The surface this binder covers is a stretch of loops and helices on an archaeal thioredoxin domain-containing protein. At its centre lies a Trp-Cys-Pro-Phe segment, with a pair of arginines on one side and loops bearing valine and leucine on another.

The target sequence is: MEEARDPDAFRRIVLESPEPAVVMFWATWCPFCRRFKSEFERLRDELRARFVSVFLDDESNPLWEDYAVDVVPTIALFRDGEIIERENGVLGYGIDRAMARAFADRAVRRLSGGIGSQPR

The starting design, a helical minibinder of 73 residues, is: GLSRKLEMYAQFAALSPEEFIESAEYMLEEGILTEDEVRELAEEHARRNPGDYESPEEFLEDVEEMIEEVRSQ

Folding the sequences together gives this model.
Amino acid sequence: MEEARDPDAFRRIVLESPEPAVVMFWATWCPFCRRFKSEFERLRDELRARFVSVFLDDESNPLWEDYAVDVVPTIALFRDGEIIERENGVLGYGIDRAMARAFADRAVRRLSGGIGSQPR
Amino acid sequence: GLSRKLEMYAQFAALSPEEFIESAEYMLEEGILTEDEVRELAEEHARRNPGDYESPEEFLEDVEEMIEEVRSQ
């Protein structure tokens, strides 16, 4: 799993990536993030994308504001420098398995070339 | 961002007492939190979760015991 420890690394690894990237915004002080890490890595087995953990430990990191990360963990699918799917953590709750599953389902559809709408 | 302490308090307060101690121990061992920060978090946990304990003093004693155990490693 790739790591982006500062905004310059984030730009090179995620924003300038020729491939889609699934990003986890997190901080080492975050117990919900530690609990969620195994589930995030399990998504890696289901999605064909780069997986990148983005460290937000530095409170002055502009990525907190740039991507409106209000709560960690937060996960997002980046493509061509833009977020095309995201799942925000809930304050005092985090991201549970059902939320991660829903994100993965949306991400699979986007990575398969679909826009997220399919004939029923 | 600027709300590190507030978010950290909210997350730790949502843990069970057992999960609190496990997470705090890890963060002490890794140098992520100081002993004083763990004590503040534990006091806030006890205030927010009176139903989690027969005695909040017992929880705080367990936390101090964990802190001392980490220090002796």

The binder's first helix lies across target Trp29, Pro31 and Phe32 and reaches the loops holding Val71 and Leu91. Its second helix meets target Arg34 and Arg35. Each step modifies the current lead, meaning the best design so far. All structures and outcomes here are computed from models of the interface, and none is measured.

The first step puts phenylalanine in place of Ile32, a binder loop residue that rests against target Thr28 and Trp29. Predicted binding is much weaker, and the binder no longer has a reliable placement on the target. A rigid aromatic ring may fit poorly where the smaller, branched isoleucine sits. The starting design remains the current lead.

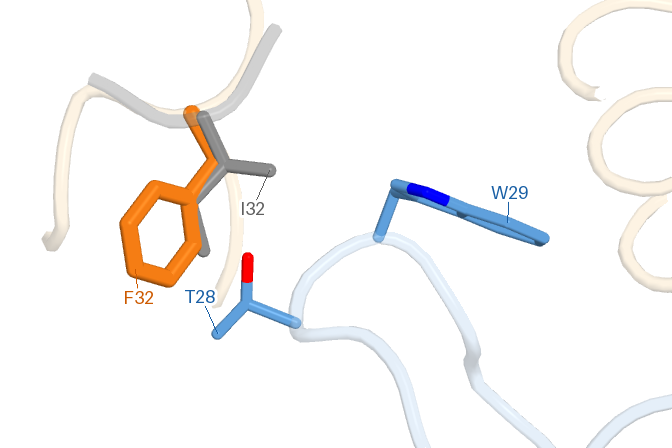
Phenylalanine in place of binder Ile32 near target Thr28 and Trp29, with the old side chain gray, the new one orange and target residues blue. In every panel, a dashed line is a polar contact in that particular model; a bond that most other predictions lack is treated as absent in the text.

Next come two changes to the binder, isoleucine in place of Phe12 and aspartate in place of Glu19. Phe12, in the first helix, touches target Pro31, while Glu19, in the second, forms a salt bridge with target Arg35. The pair is expected to reduce affinity sharply and is dropped. The modelled complex is too uncertain to show contacts. Losing a ring against proline could be responsible, as could shortening the acid that reaches the arginine.

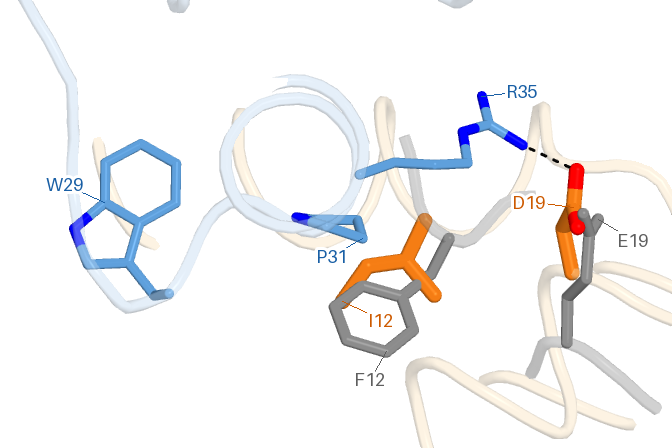
Isoleucine and aspartate in place of binder Phe12 and Glu19, with target Trp29, Pro31 and Arg35.

The third step puts tryptophan in place of Glu7 and leucine in place of Gln11, both in the binder's first helix. Glu7 lies against target Trp29 and Val71 and hydrogen-bonds to the Val72 backbone. Gln11 touches target Cys30, Pro31 and Phe32 and hydrogen-bonds to the backbones of Phe32 and Val72. The result is far weaker predicted binding, with no dependable docking, so neither change stays. Tryptophan adds bulk and leucine's side chain cannot form hydrogen bonds, and either could matter.

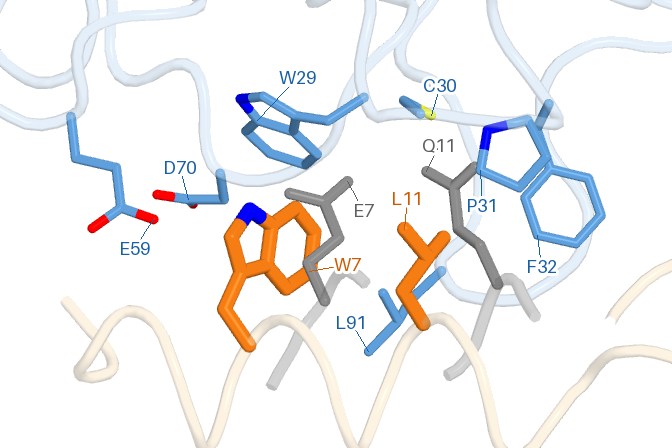
Tryptophan and leucine in place of binder Glu7 and Gln11, with target residues including Trp29, Pro31 and Phe32.

Glycine in place of binder Glu7 then alters the contact with target Trp29, Val71 and Val72 on its own. Predicted binding falls steeply, the binder's position becomes uncertain, and glutamate is retained. Glycine offers no side chain to cover this patch and also tends to destabilize helices, so the loss may involve both packing and shape.

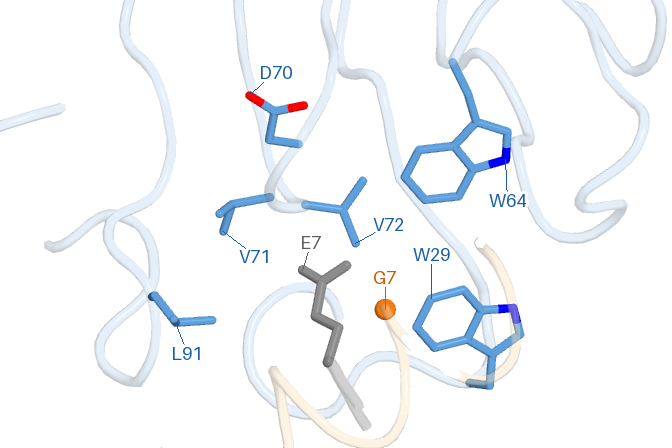
Glycine in place of binder Glu7, with target residues including Trp29, Val71 and Val72.

In the binder's second helix, the fifth step puts histidine in place of Ser23, which only grazes target Pro31 and Arg34. This is expected to enhance affinity greatly, and the variant becomes the current lead. His23 packs against both residues and forms hydrogen bonds to target Arg34 and the Trp29 backbone. Its ring appears to fill space that serine leaves open while bringing nitrogen atoms to polar partners. That apparently outweighs losses elsewhere: binder Arg4 leaves target Trp29, binder Met27 leaves target Pro31, and binder Gln11 gives up its bond to the target's Phe32 backbone.

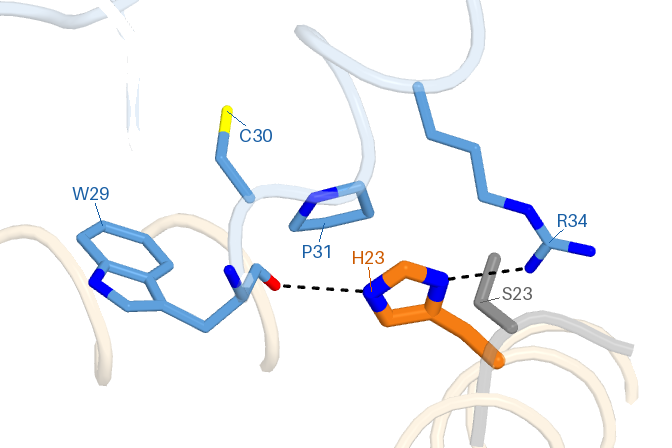
Histidine in place of binder Ser23, with target Trp29, Cys30, Pro31 and Arg34.

Isoleucine in place of binder His23 follows, exchanging the ring that contacts target Trp29, Pro31 and Arg34 for a branched hydrocarbon. Predicted binding is much weaker, so histidine stays. Ile23 keeps only the Pro31 contact, and a salt bridge between binder Glu22 and target Arg34 disappears, although the first helix picks up some contacts. Hydrophobic bulk alone seems a poor substitute for histidine's shape and hydrogen bonds.

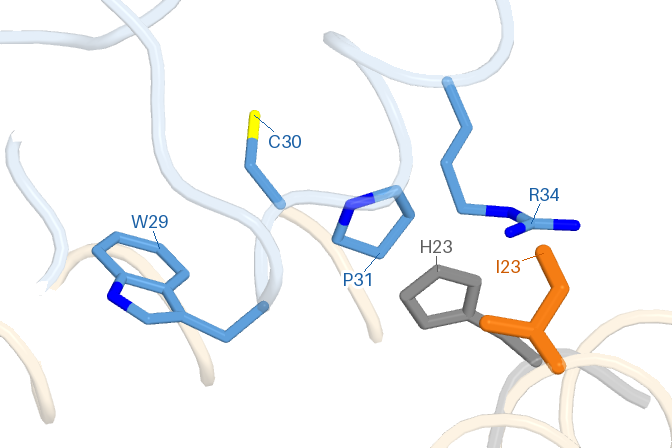
Isoleucine in place of binder His23, with target Trp29, Cys30, Pro31 and Arg34.

The seventh step puts lysine in place of Ile32, the binder loop residue against target Thr28 and Trp29. A large drop in predicted affinity leaves the current lead as it is. Lysine still touches Thr28 but loses Trp29. Taken with the phenylalanine result, this suggests that the site prefers a compact, nonpolar side chain that can nestle beside the tryptophan.

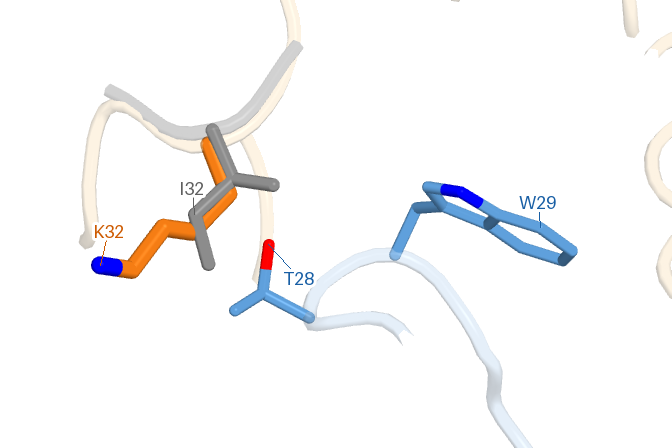
Lysine in place of binder Ile32, with target Thr28 and Trp29.

Tyrosine in place of Gly1 and valine in place of Met8 are tried together. Gly1, at the binder's amino terminus, just brushes target Glu59, and Met8, in the first helix, leans on target Trp29. The combination is expected to reduce affinity severely and is set aside. No trustworthy arrangement of the complex emerges. Valine is shorter than methionine and less suited to a helix, which could cost the Trp29 contact, but the tyrosine may also contribute.

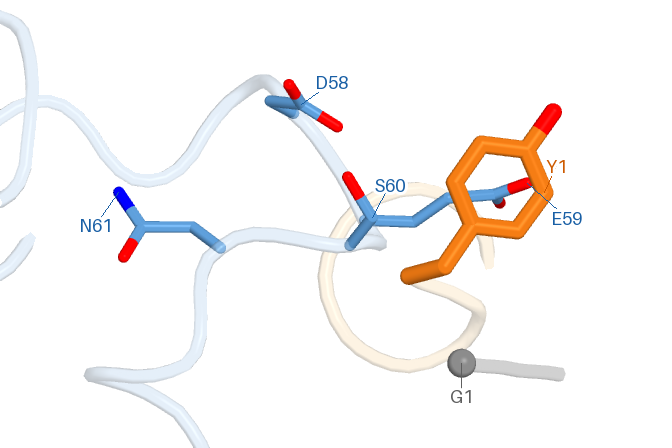
Tyrosine in place of binder Gly1, with the variant overlaid on the earlier design's pose near target Asp58, Glu59, Ser60 and Asn61.

The ninth step puts glutamine in place of Glu22, which reaches from the binder's second helix to form a salt bridge with target Arg34. Predicted binding is far weaker, and glutamate is kept. Gln22 makes no lasting contact with the target. Because the two side chains are nearly the same size, the negative charge is probably what holds this residue to the arginine.

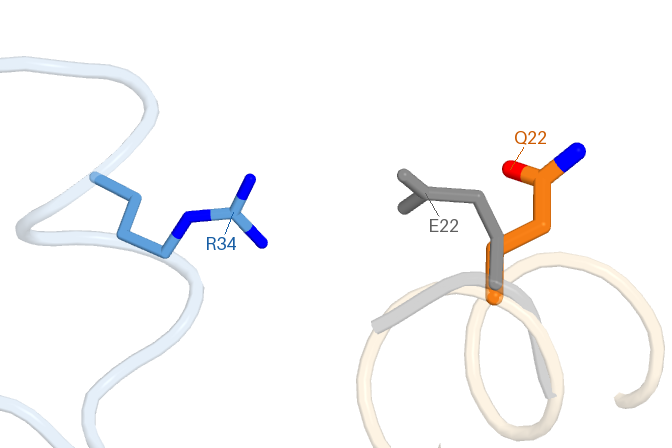
Glutamine in place of binder Glu22, with target Arg34.

Valine in place of Pro56 changes a residue in the binder's fourth helix that has no consistent contact with the target. Predicted binding is essentially unchanged, and the current lead keeps its proline. Valine also stays clear of the target, which probably explains the indifference. Binder Arg4 regains contact with target Trp29, to no evident benefit.

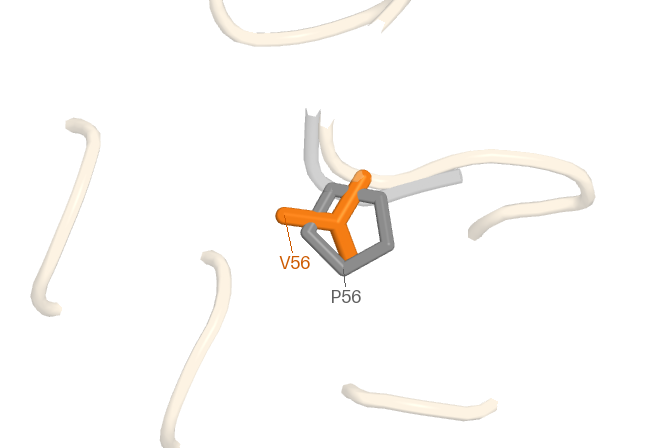
Valine in place of binder Pro56, with no target residue near enough to be drawn.

Back in the binder's second helix, alanine goes in place of Tyr26, whose side chain lies against target Arg34. Expected affinity drops a long way, and the model cannot settle where the binder sits. An aromatic ring offers a broad surface for arginine to rest on, which alanine's methyl group presumably cannot replace. Tyrosine remains.

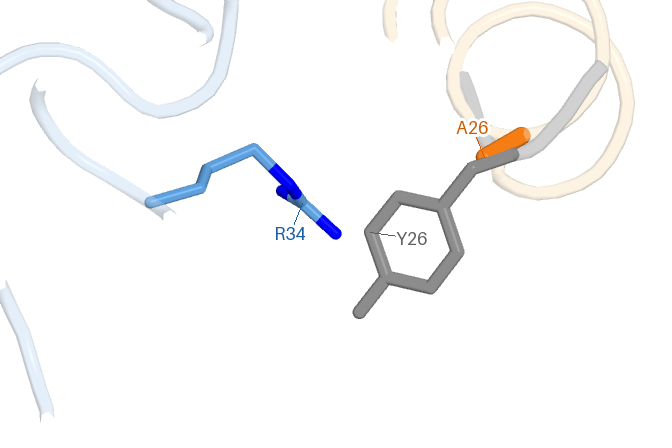
Alanine in place of binder Tyr26, with target Arg34.

The twelfth step puts tyrosine in place of Phe12, the ring in the binder's first helix that touches target Pro31. Predicted binding is stronger, and the change joins His23 in the current lead. Tyr12 preserves the proline contact and adds a hydrogen bond to the target's Trp29 backbone. The hydroxyl is the only chemical difference, so the gain likely comes from adding this bond without sacrificing packing.

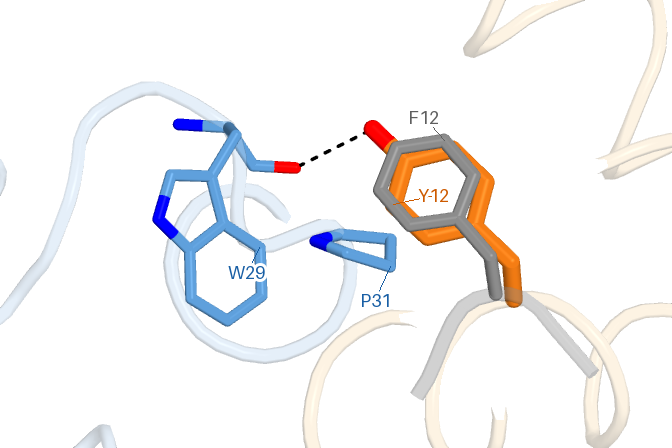
Tyrosine in place of binder Phe12, with target Trp29 and Pro31.

The next step combines glycine in place of Ala10 with phenylalanine in place of Tyr26. Binder Ala10, in the first helix, touches target Leu91, and binder Tyr26 touches target Arg34. Together they make predicted binding much weaker, and both are discarded. Gly10 scarcely reaches target Leu91 and Gly92, whereas Phe26 still lies against Arg34, and the backbone of binder Gly1 gains a hydrogen bond to target Glu59. Lost packing and a looser helix make glycine a plausible cause, though the missing tyrosine hydroxyl cannot be ruled out.

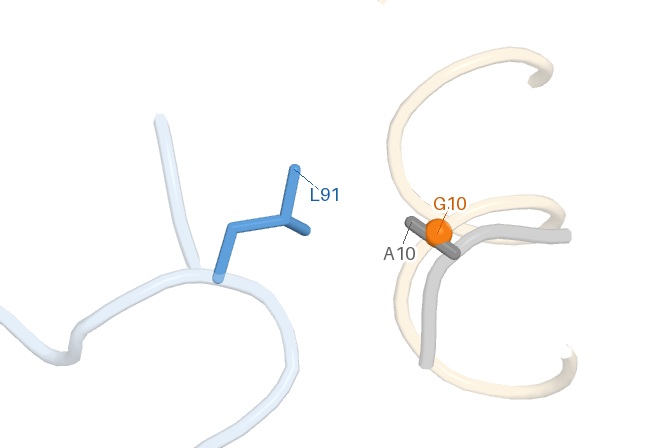
Glycine in place of binder Ala10, with target Leu91.

Aspartate in place of His23 revisits the binder residue that touches target Pro31 and hydrogen-bonds to Arg34 and the Trp29 backbone. The change is expected to reduce affinity greatly, so the current lead stands. Asp23 forms salt bridges with target Arg34 and Arg35, but the ring's packing and backbone bond are gone. Binder Glu22 also loses its bridge to Arg34, and binder Gln11 its contact with Trp29. The new acid may compete with its neighbour for arginine while leaving histidine's space unfilled.

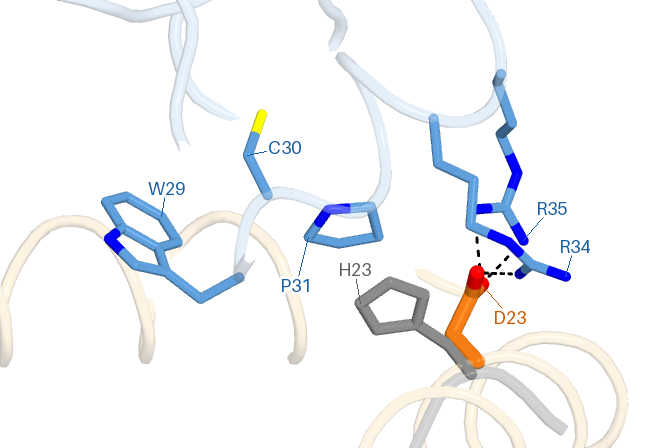
Aspartate in place of binder His23, with target Trp29, Cys30, Pro31, Arg34 and Arg35.

The fifteenth step puts leucine in place of Glu7 and arginine in place of Met8. In the current lead, binder Glu7 touches target Trp29, Val71 and Leu91 and bonds to the Val72 backbone, while binder Met8 rests on Trp29. Predicted binding comes out stronger, and both changes are carried forward. Leu7 gives up the hydrogen bond and sits among target Trp29, Trp64 and Val71, and Arg8 maintains the Trp29 contact. Binder Gln11 shifts from target Pro31 to Leu91 and bonds to the Gly92 backbone, while binder Tyr12 now packs against Trp29. Leucine plausibly suits this nonpolar patch better than a charge does, but the two changes cannot be credited separately.

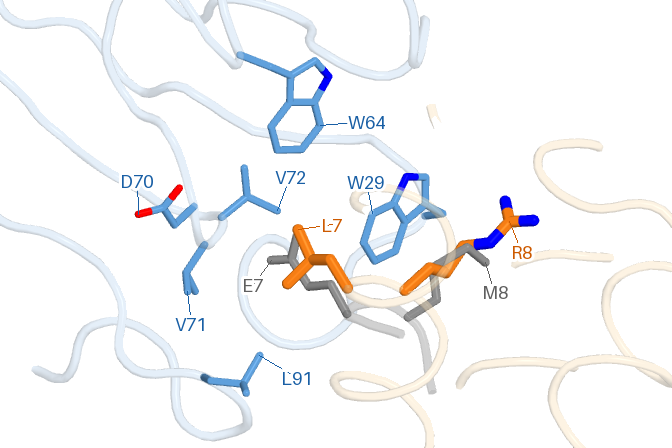
Leucine and arginine in place of binder Glu7 and Met8, with target residues including Trp29, Trp64 and Val71.

Tryptophan in place of binder Leu7 then alters the side chain lying among target Trp29, Trp64 and Val71. Predicted binding is far weaker, no convincing complex is modelled, and leucine stays. Tryptophan is probably too large for this space, a reading that also fits its earlier appearance alongside Leu11.

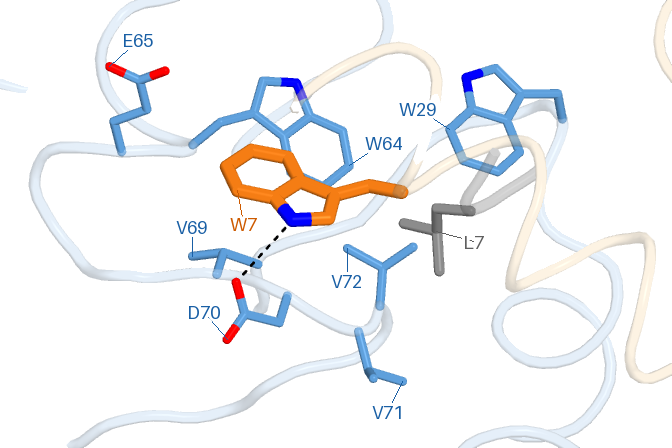
Tryptophan in place of binder Leu7, with target residues including Trp29, Trp64 and Val71.

The best design overall comes from the fifteenth step. It carries Leu7, Arg8, Tyr12 and His23, its interface is modelled with confidence, and its predicted binding is much stronger than that of the starting design.

Its sequence is: GLSRKLLRYAQYAALSPEEFIEHAEYMLEEGILTEDEVRELAEEHARRNPGDYESPEEFLEDVEEMIEEVRSQ

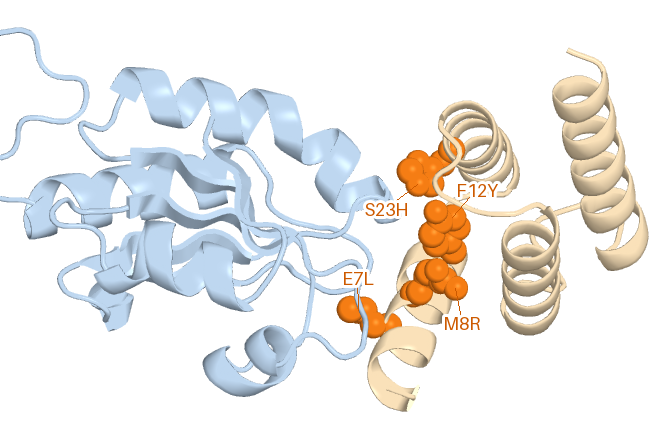
The whole final complex, with the target pale blue, the binder pale orange and the side chains that differ from the start as orange spheres.

The predictions favor a binder that surrounds target Trp29 and Pro31 and hydrogen-bonds to the nearby backbone. Polar rings do both, with histidine at binder position 23 and tyrosine at 12, while binder Gln11 reaches the backbones of target Val72 and Gly92. The nonpolar patches appear to want moderately sized side chains: isoleucine at binder position 32, and leucine at 7, tested together with a long arginine at 8. Binder Ala10 supplies a small contact with target Leu91. Target Arg34 favors a negative charge at binder position 22 and tyrosine at 26, and target Arg35 pairs with binder Glu19.

On the binder, the predictions argue against tryptophan or glycine at 7, phenylalanine or lysine at 32, a neutral amide at 22, alanine at 26, and isoleucine or aspartate at 23, even where new salt bridges form. Glycine at 10, leucine at 11 and smaller side chains at 8, 12 and 19 also warrant caution, though each is seen only alongside another change.